# Fitting an antibody to a DUF7716 protein

How can an antibody cover greasy side chains when acidic and polar groups lie among them? Burying a nonpolar surface is generally favorable, but taking water away from a charge is costly unless a partner replaces it. The site on this target, a DUF7716 domain-containing protein from Paracoccus zhejiangensis, poses that problem with aromatic rings, aspartate-bearing loops and helices rich in amide side chains.

Target sequence: MIISEVLADPTAYLWKDALFAEPVKPLTAETPCMVHDPNDVEDDELDLPNAVVEAGFDYVIAMQTVQSIVENARLQGRGDSLEDRLRALNFYLENDAFITF

Starting antibody Fv: VH: DVQLQESGPSLVKPSQTLSLTCSVTGDSAYDFEASWIRKFPGNRLEYMGYVKFYKRKSYNPSLKSRISITRDTSKNQYYLDLNSVTTEDTATYYCANFFLTYWGQGTLVTVSA VL: DIVLTQSPATLSVTPGNSVSLSCRASQSVIGNLHWYQQKSHESPRLLIKYATTLDSGIPSRFSGSGSGTDFTLSINSVETEDFGMYFCQQAQETPYTFGGGTKLEIK

Folding the sequences together gives this model.
Amino acid sequence: MIISEVLADPTAYLWKDALFAEPVKPLTAETPCMVHDPNDVEDDELDLPNAVVEAGFDYVIAMQTVQSIVENARLQGRGDSLEDRLRALNFYLENDAFITF
Amino acid sequence: DVQLQESGPSLVKPSQTLSLTCSVTGDSAYDFEASWIRKFPGNRLEYMGYVKFYKRKSYNPSLKSRISITRDTSKNQYYLDLNSVTTEDTATYYCANFFLTYWGQGTLVTVSA
Amino acid sequence: DIVLTQSPATLSVTPGNSVSLSCRASQSVIGNLHWYQQKSHESPRLLIKYATTLDSGIPSRFSGSGSGTDFTLSINSVETEDFGMYFCQQAQETPYTFGGGTKLEIK
């Protein structure tokens, strides 16, 4: 799947799962990704689920945080467009803070 | 369903390292991203920091370089180390998830000679 | 750091009356403001998330309002079980910070 599909409706995914994606910065709408159980692992220090390793993806963020990022954008009247959601996600990843529009 | 429980010494001498363990039971798929919070006498709460997946972590600047938060997923445990403690570090220490929706019971640590 | 100022420090109320607790942030937290209750010998309990949303299982006599820098927790018809400490907490940016708390006590 790609980032734009996840950002279109983050609530369609389990809040306890995590987003894994191709290790690029910044993320783009077309960046390959998956949503997967982060606990499907054997070793917590280097842990990536087998499916994530096979795809060549890295951990990005918890889905609960993706849902919060989109809700934060909506509270500012900016959460309806993919462009704003992606900008908000990339800002959070870089700054550990919600974007102010 | 997740339960968090703090454990460790209730009394620590000044200049020593305070070390606490947070044990997580229940749904292990729940957010592995843990936080530590402390409550001082007088009901003041301080967010100490967090550890996220893959060793991502952040510490409150007020604790400078005295703090270390680590995890061991194979044991479902999270650890707080606070170095060079003083009597001002006397507080009830809580572990919680990153979003602070689930809290442990808290453990009182007294720093006294 | 974002400083949260809660007022009043202590609020005395007769059960059945309504109260409002204030939390003011030193800079905008948008709607990333949460309210917790802490009774004696208990852990903090989330009441309200994102300024206005009741957490699951919280009685409807609790409500939250505000955005930006000024926030209010309201308790309609206070019950004896509501006495204790109330804290606001900002989740806009790390380090997350708490207000100094409001003690709700019986008049």

Binder residues carry H: for the heavy chain or L: for the light chain, and target residues have no prefix. Numbering is sequential along each chain rather than by an antibody scheme. All structures and outcomes here are computed, and none is confirmed by experiment. Each variant is made from and compared with the reference, the best design so far.

## L:T94R

Q: In CDR-L3, L:Thr94 hydrogen-bonds to Asp96 on a target loop. What happens with arginine in its place?

A: The result is a predicted loss. The variant has no reliable pose, so no salt bridge can be assumed. Although the charges are complementary, arginine may be too long for a spot that suits a short hydroxyl side chain.

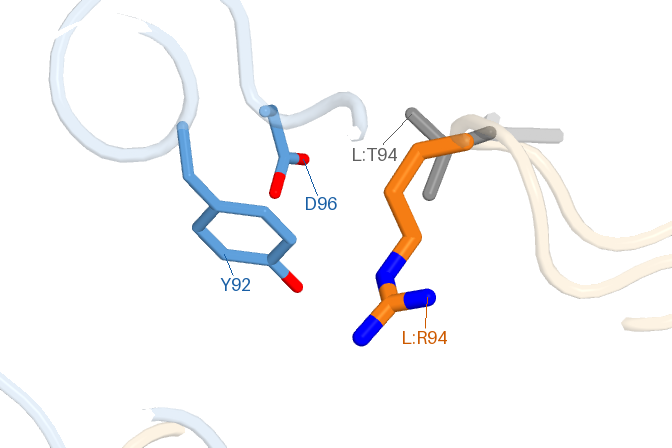
L:T94R is shown near Tyr92 and Asp96, with the old side chain gray, the new one orange and target residues blue. Dashes in these pictures mark polar contacts in a single prediction; the text counts only contacts that most of the models share.

## L:T94D

Q: How does aspartate fare in place of L:Thr94, the hydrogen-bond partner of Asp96?

A: It brings a predicted loss, and its placement is uncertain. The change removes the hydroxyl and would set one carboxylate beside another, which probably causes repulsion.

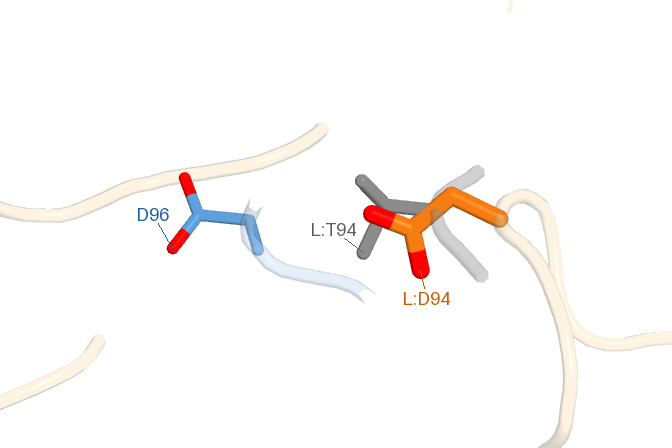
L:T94D is shown with the target's Asp96.

## H:F53I

Q: H:Phe53 in CDR-H2 rests against Pro38 and Tyr59. What is the effect of isoleucine here?

A: A predicted loss follows, with no dependable picture of the new contacts. Both residues are hydrophobic, but a flat ring likely lies against proline and tyrosine better than a shorter, branched chain does.

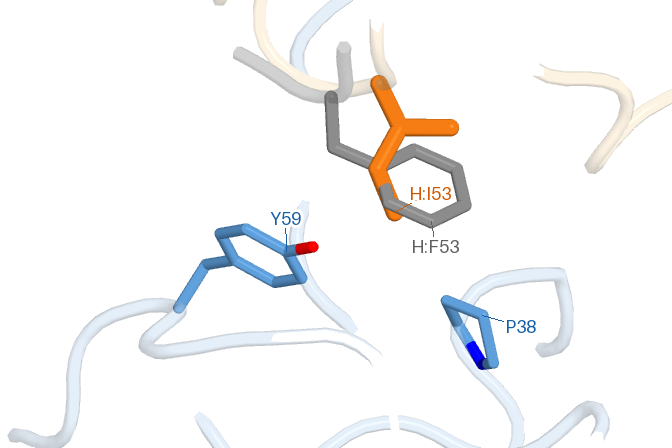
H:F53I appears beside the target's Pro38 and Tyr59.

## H:Y54I

Q: Next along CDR-H2, H:Tyr54 contacts Phe20, Asp47, Leu48 and Tyr59, and hydrogen-bonds to the Asp47 backbone. What does isoleucine do?

A: This variant shows a predicted loss and cannot be placed with confidence. Isoleucine has neither the broad ring nor the hydroxyl, and either absence could be responsible.

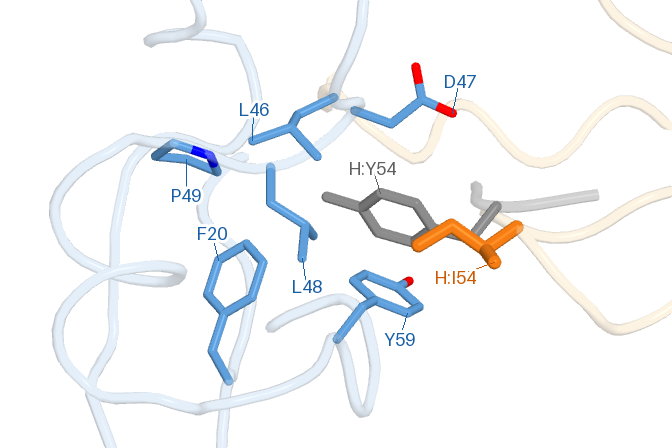
H:Y54I is drawn among target residues including Phe20, Asp47, Leu48 and Tyr59.

## L:T94G

Q: What follows when L:Thr94, with its hydrogen bond to Asp96, becomes glycine?

A: Glycine gives a predicted loss and leaves the binding geometry unclear. It removes the side chain and may loosen the loop. Since a positive residue, a negative one and a minimal one all fall short, threonine's compact shape and hydroxyl seem to matter. L:Thr94 stays.

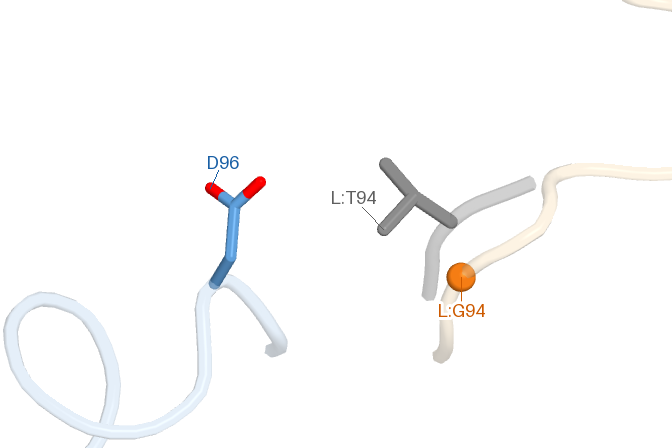
L:T94G is shown next to the target's Asp96.

## L:G31L

Q: L:Gly31 in CDR-L1 has no consistent contact with the target. What comes of placing leucine there?

A: The prediction is essentially unchanged, and the reference keeps glycine. Leucine reaches Leu75 on a target helix, while the hydrogen bond from framework residue H:Thr73 to Asp44 disappears. The added hydrophobic contact may be worth little, or the two effects may cancel.

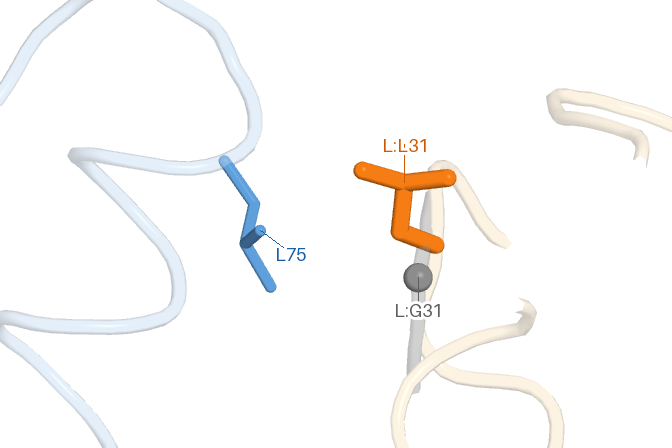
L:G31L appears with the target's Leu75.

## L:A91M

Q: L:Ala91 in CDR-L3 only grazes Phe98. How does the longer methionine compare?

A: It produces a predicted loss, with no trustworthy pose. A light contact need not mean there is room to fill, and methionine may crowd the neighboring binder loops.

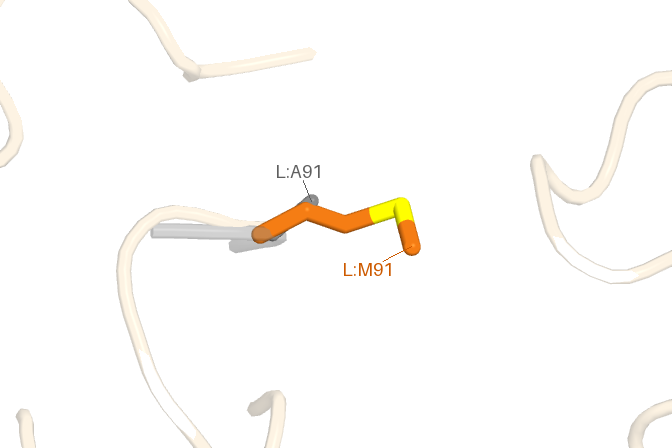
L:A91M is shown with no target residue near enough to draw.

## L:Y96L

Q: Also in CDR-L3, L:Tyr96 makes marginal contact with Tyr92. What does a change to leucine bring?

A: The outcome is a predicted loss, and the complex is poorly defined. So faint a contact does not explain this. The ring may support the loop or the pairing of the two chains, as residues at this end of CDR-L3 often do.

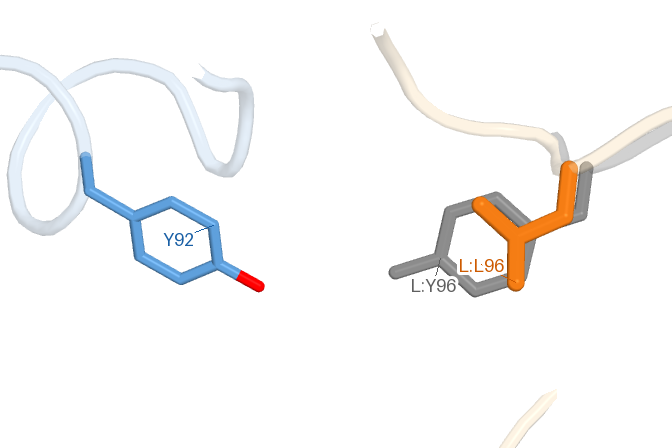
L:Y96L is drawn near the target's Tyr92.

## L:I30N

Q: L:Ile30 in CDR-L1 leans on Gln76, a helix residue. What happens with the polar asparagine?

A: The variant is about level with the reference in the prediction, so isoleucine remains. Asparagine hydrogen-bonds to Thr100 instead of packing against Gln76. A side chain of similar size can apparently trade one kind of contact for another here.

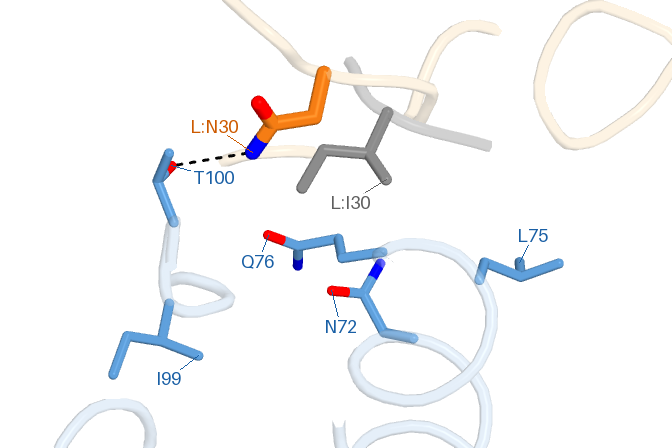
L:I30N is shown with target residues including Gln76 and Thr100.

## H:E33D

Q: H:Glu33 in CDR-H1 hydrogen-bonds to Tyr59 on a target strand. How does aspartate perform?

A: A loss is predicted, and no clear pose emerges. Aspartate keeps the charge but is one methylene shorter, which suggests that reach matters, whether toward the target or within the binder.

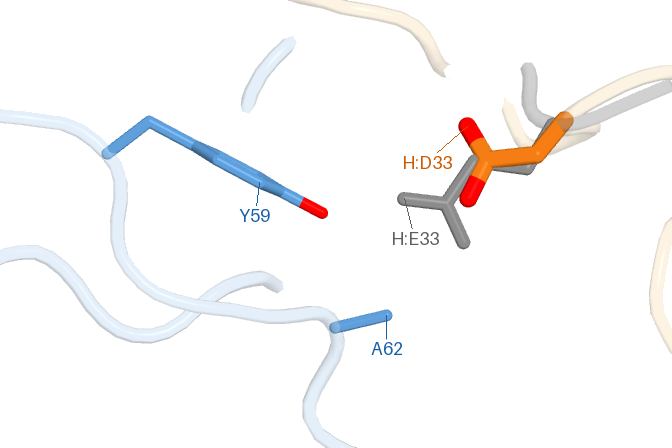
H:E33D appears beside the target's Tyr59 and Ala62.

## L:I30Y

Q: What is the effect of replacing L:Ile30, which lies against Gln76, with tyrosine?

A: Tyrosine leads to a predicted loss, and its contacts cannot be assigned reliably. Because asparagine is tolerated, the bulky, rigid ring is a likelier cause than polarity.

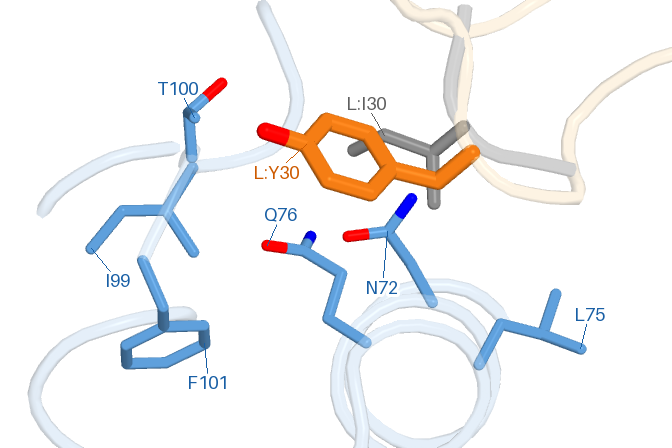
L:I30Y is drawn among target residues including Asn72, Leu75, Gln76 and Thr100.

## L:I30H

Q: Histidine offers a smaller, polar ring. How does it do in place of L:Ile30 against Gln76?

A: This too is a predicted loss with an uncertain pose. Taken together, the variants suggest that the position accepts modest side chains, polar or not, more readily than rings. The starting design is still the reference.

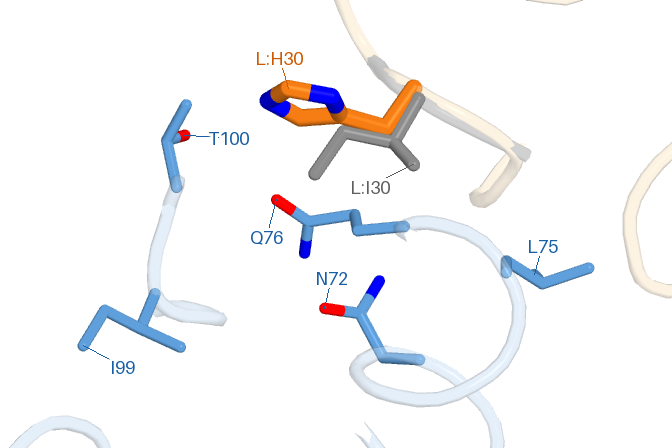
L:I30H is laid onto the reference's pose, near target residues including Asn72, Leu75 and Gln76.

## H:K52I

Q: H:Lys52 in CDR-H2 lightly brushes Tyr92 and Asp96. What happens when it becomes isoleucine?

A: The change yields a large predicted gain, and this variant becomes the reference. Isoleucine itself only skims Tyr59, but the binder shifts on the target. H:Phe32 now packs against Pro38, H:Lys55 forms a salt bridge with Asp58, and H:Arg56 forms one with Asp96, while the H:Thr73 hydrogen bond to Asp44 is lost.

Lysine may have been paying to bury its charge without a firm partner. A compact hydrophobic residue plausibly lets the loop settle near Tyr59, bringing its basic neighbors to the target's aspartates.

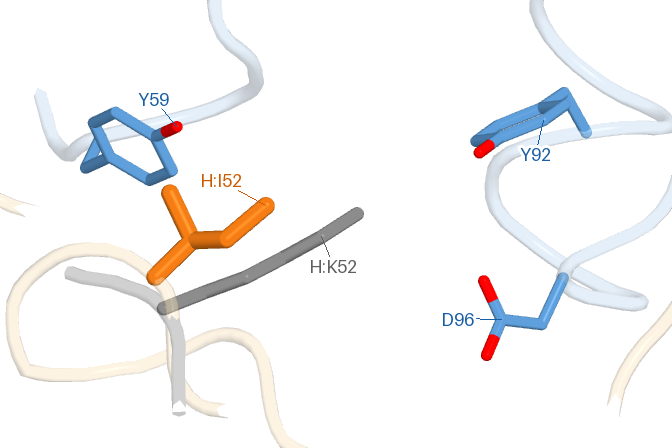
H:K52I is shown with the target's Tyr59, Tyr92 and Asp96.

## H:E33N

Q: In the reference that now carries H:K52I, H:Glu33 has no persistent target contact. What does asparagine do there?

A: It causes a large predicted loss, and the binder has no dependable placement. Direct contacts do not account for this. Both aspartate and asparagine are shorter than glutamate, so its length may help organize the binding loops.

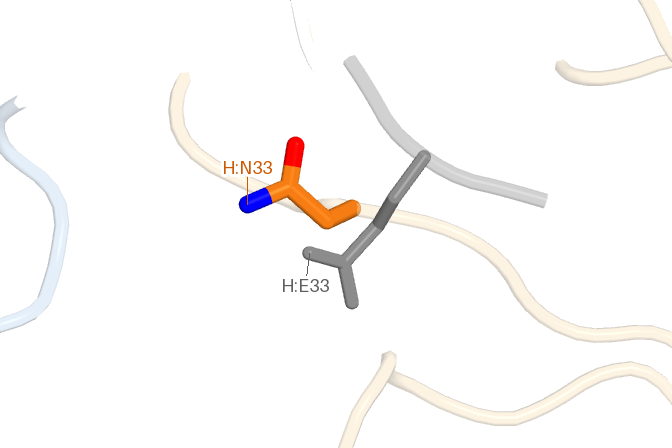
H:E33N appears with no target residue close enough to include.

## H:Y30I

Q: H:Tyr30 in CDR-H1 sits against Trp15 on a target loop. How does isoleucine compare?

A: The predicted loss is large. Isoleucine gives up Trp15 and makes only glancing contact with Asn39. Elsewhere, H:Arg56 stops packing against Tyr59, and H:Thr73 gains a hydrogen bond to Asp47. Contact between the two aromatic rings probably anchors CDR-H1, and tyrosine is kept.

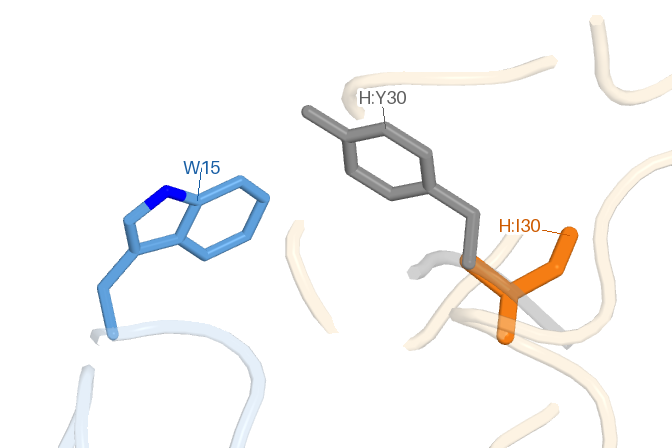
H:Y30I is drawn beside the target's Trp15.

## H:I52T

Q: H:Ile52 is just in touch with Tyr59. What follows from threonine, which is also branched but smaller and polar?

A: A large predicted loss results, so isoleucine stays. Threonine keeps the faint Tyr59 contact, but CDR-H1 changes partners. H:Tyr30 leaves Trp15 to pack against Asn39 and form a backbone hydrogen bond with it, H:Ser28 loses its own bond to Asn39, and H:Asp31 replaces H:Ala29 against Lys16.

With lysine and threonine both far behind isoleucine, nonpolar bulk here seems to govern how the surrounding loops meet the target.

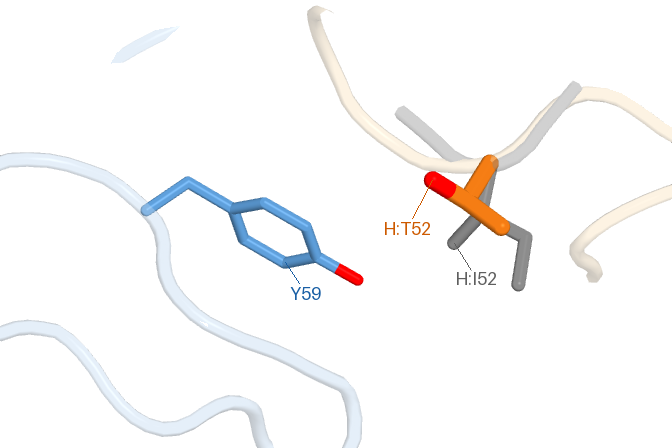
H:I52T is shown next to the target's Tyr59.

## L:N32E

Q: L:Asn32 in CDR-L1 packs against Phe98 in the reference. What is the effect of glutamate?

A: Glutamate gives a predicted gain and is carried forward. It keeps the Phe98 contact and hydrogen-bonds to Asn72, as asparagine does in the starting design. L:Gln92 also gains a hydrogen bond to Asn72, and H:Tyr54 packs against Asp47.

The longer side chain probably reaches the Asn72 amide more easily in the shifted pose. Its charge may be acceptable on this acidic target because its partner is a neutral hydrogen-bond donor.

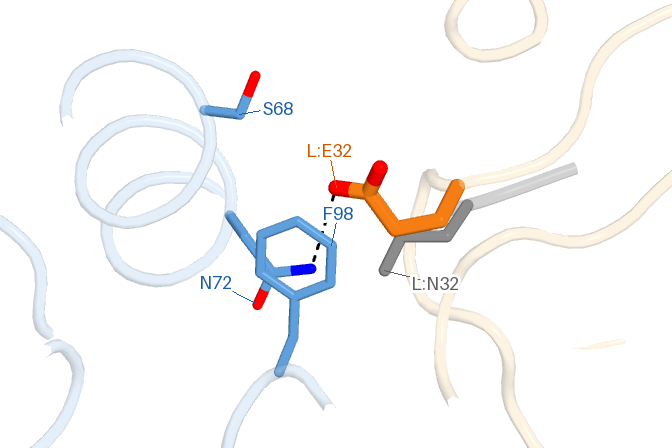
L:N32E appears with the target's Ser68, Asn72 and Phe98.

## The resulting design

The best design overall combines H:K52I and L:N32E. It shows a large predicted gain over the start, and its interface is modelled with confidence.

Final sequence: VH: DVQLQESGPSLVKPSQTLSLTCSVTGDSAYDFEASWIRKFPGNRLEYMGYVIFYKRKSYNPSLKSRISITRDTSKNQYYLDLNSVTTEDTATYYCANFFLTYWGQGTLVTVSA VL: DIVLTQSPATLSVTPGNSVSLSCRASQSVIGELHWYQQKSHESPRLLIKYATTLDSGIPSRFSGSGSGTDFTLSINSVETEDFGMYFCQQAQETPYTFGGGTKLEIK

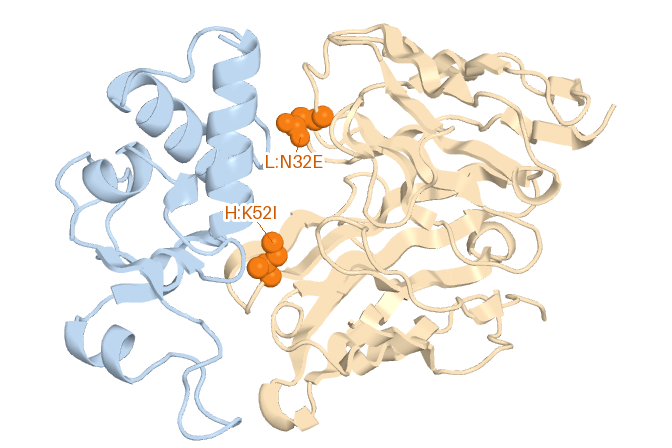
The whole final complex is shown with the target pale blue, the binder pale orange, and the side chains from H:K52I and L:N32E as orange spheres.

## What this target wants from a binder

On the heavy chain, the predictions favor hydrophobic packing flanked by paired charges. H:Ile52 lies against Tyr59 in the final model, and this position appears to need nonpolar bulk. Aromatic rings are favored at H:Tyr30 against Trp15, H:Phe53 against Asp47, Leu48 and Tyr59, and H:Tyr54 against Asp47, though the last two are varied only before the pose shifts. H:Lys55 and H:Arg56 pair with Asp58 and Asp96. Further contacts run from H:Phe32 to Pro38 and Asn39, H:Tyr50 to Asp96, and H:Phe99 to Gln64 and Thr65, but no variant tests these or the basic residues directly.

On the light chain, the predictions favor hydrogen-bonding side chains of suitable length: L:Glu32 for Asn72 and the short L:Thr94 at Asp96. The model also has L:Gln92 bonding to Asn72 and the Phe98 backbone, and L:Tyr50 to Ser68. L:Ile30 can give way to asparagine, and L:Gly31 to leucine, with little predicted effect.

The predictions argue against lysine or threonine in place of H:Ile52, isoleucine in place of the tested heavy-chain aromatics, rings in place of L:Ile30, and a charge or glycine in place of L:Thr94. They also favor keeping H:Glu33, L:Ala91 and L:Tyr96, which appear to matter despite having little contact with the target.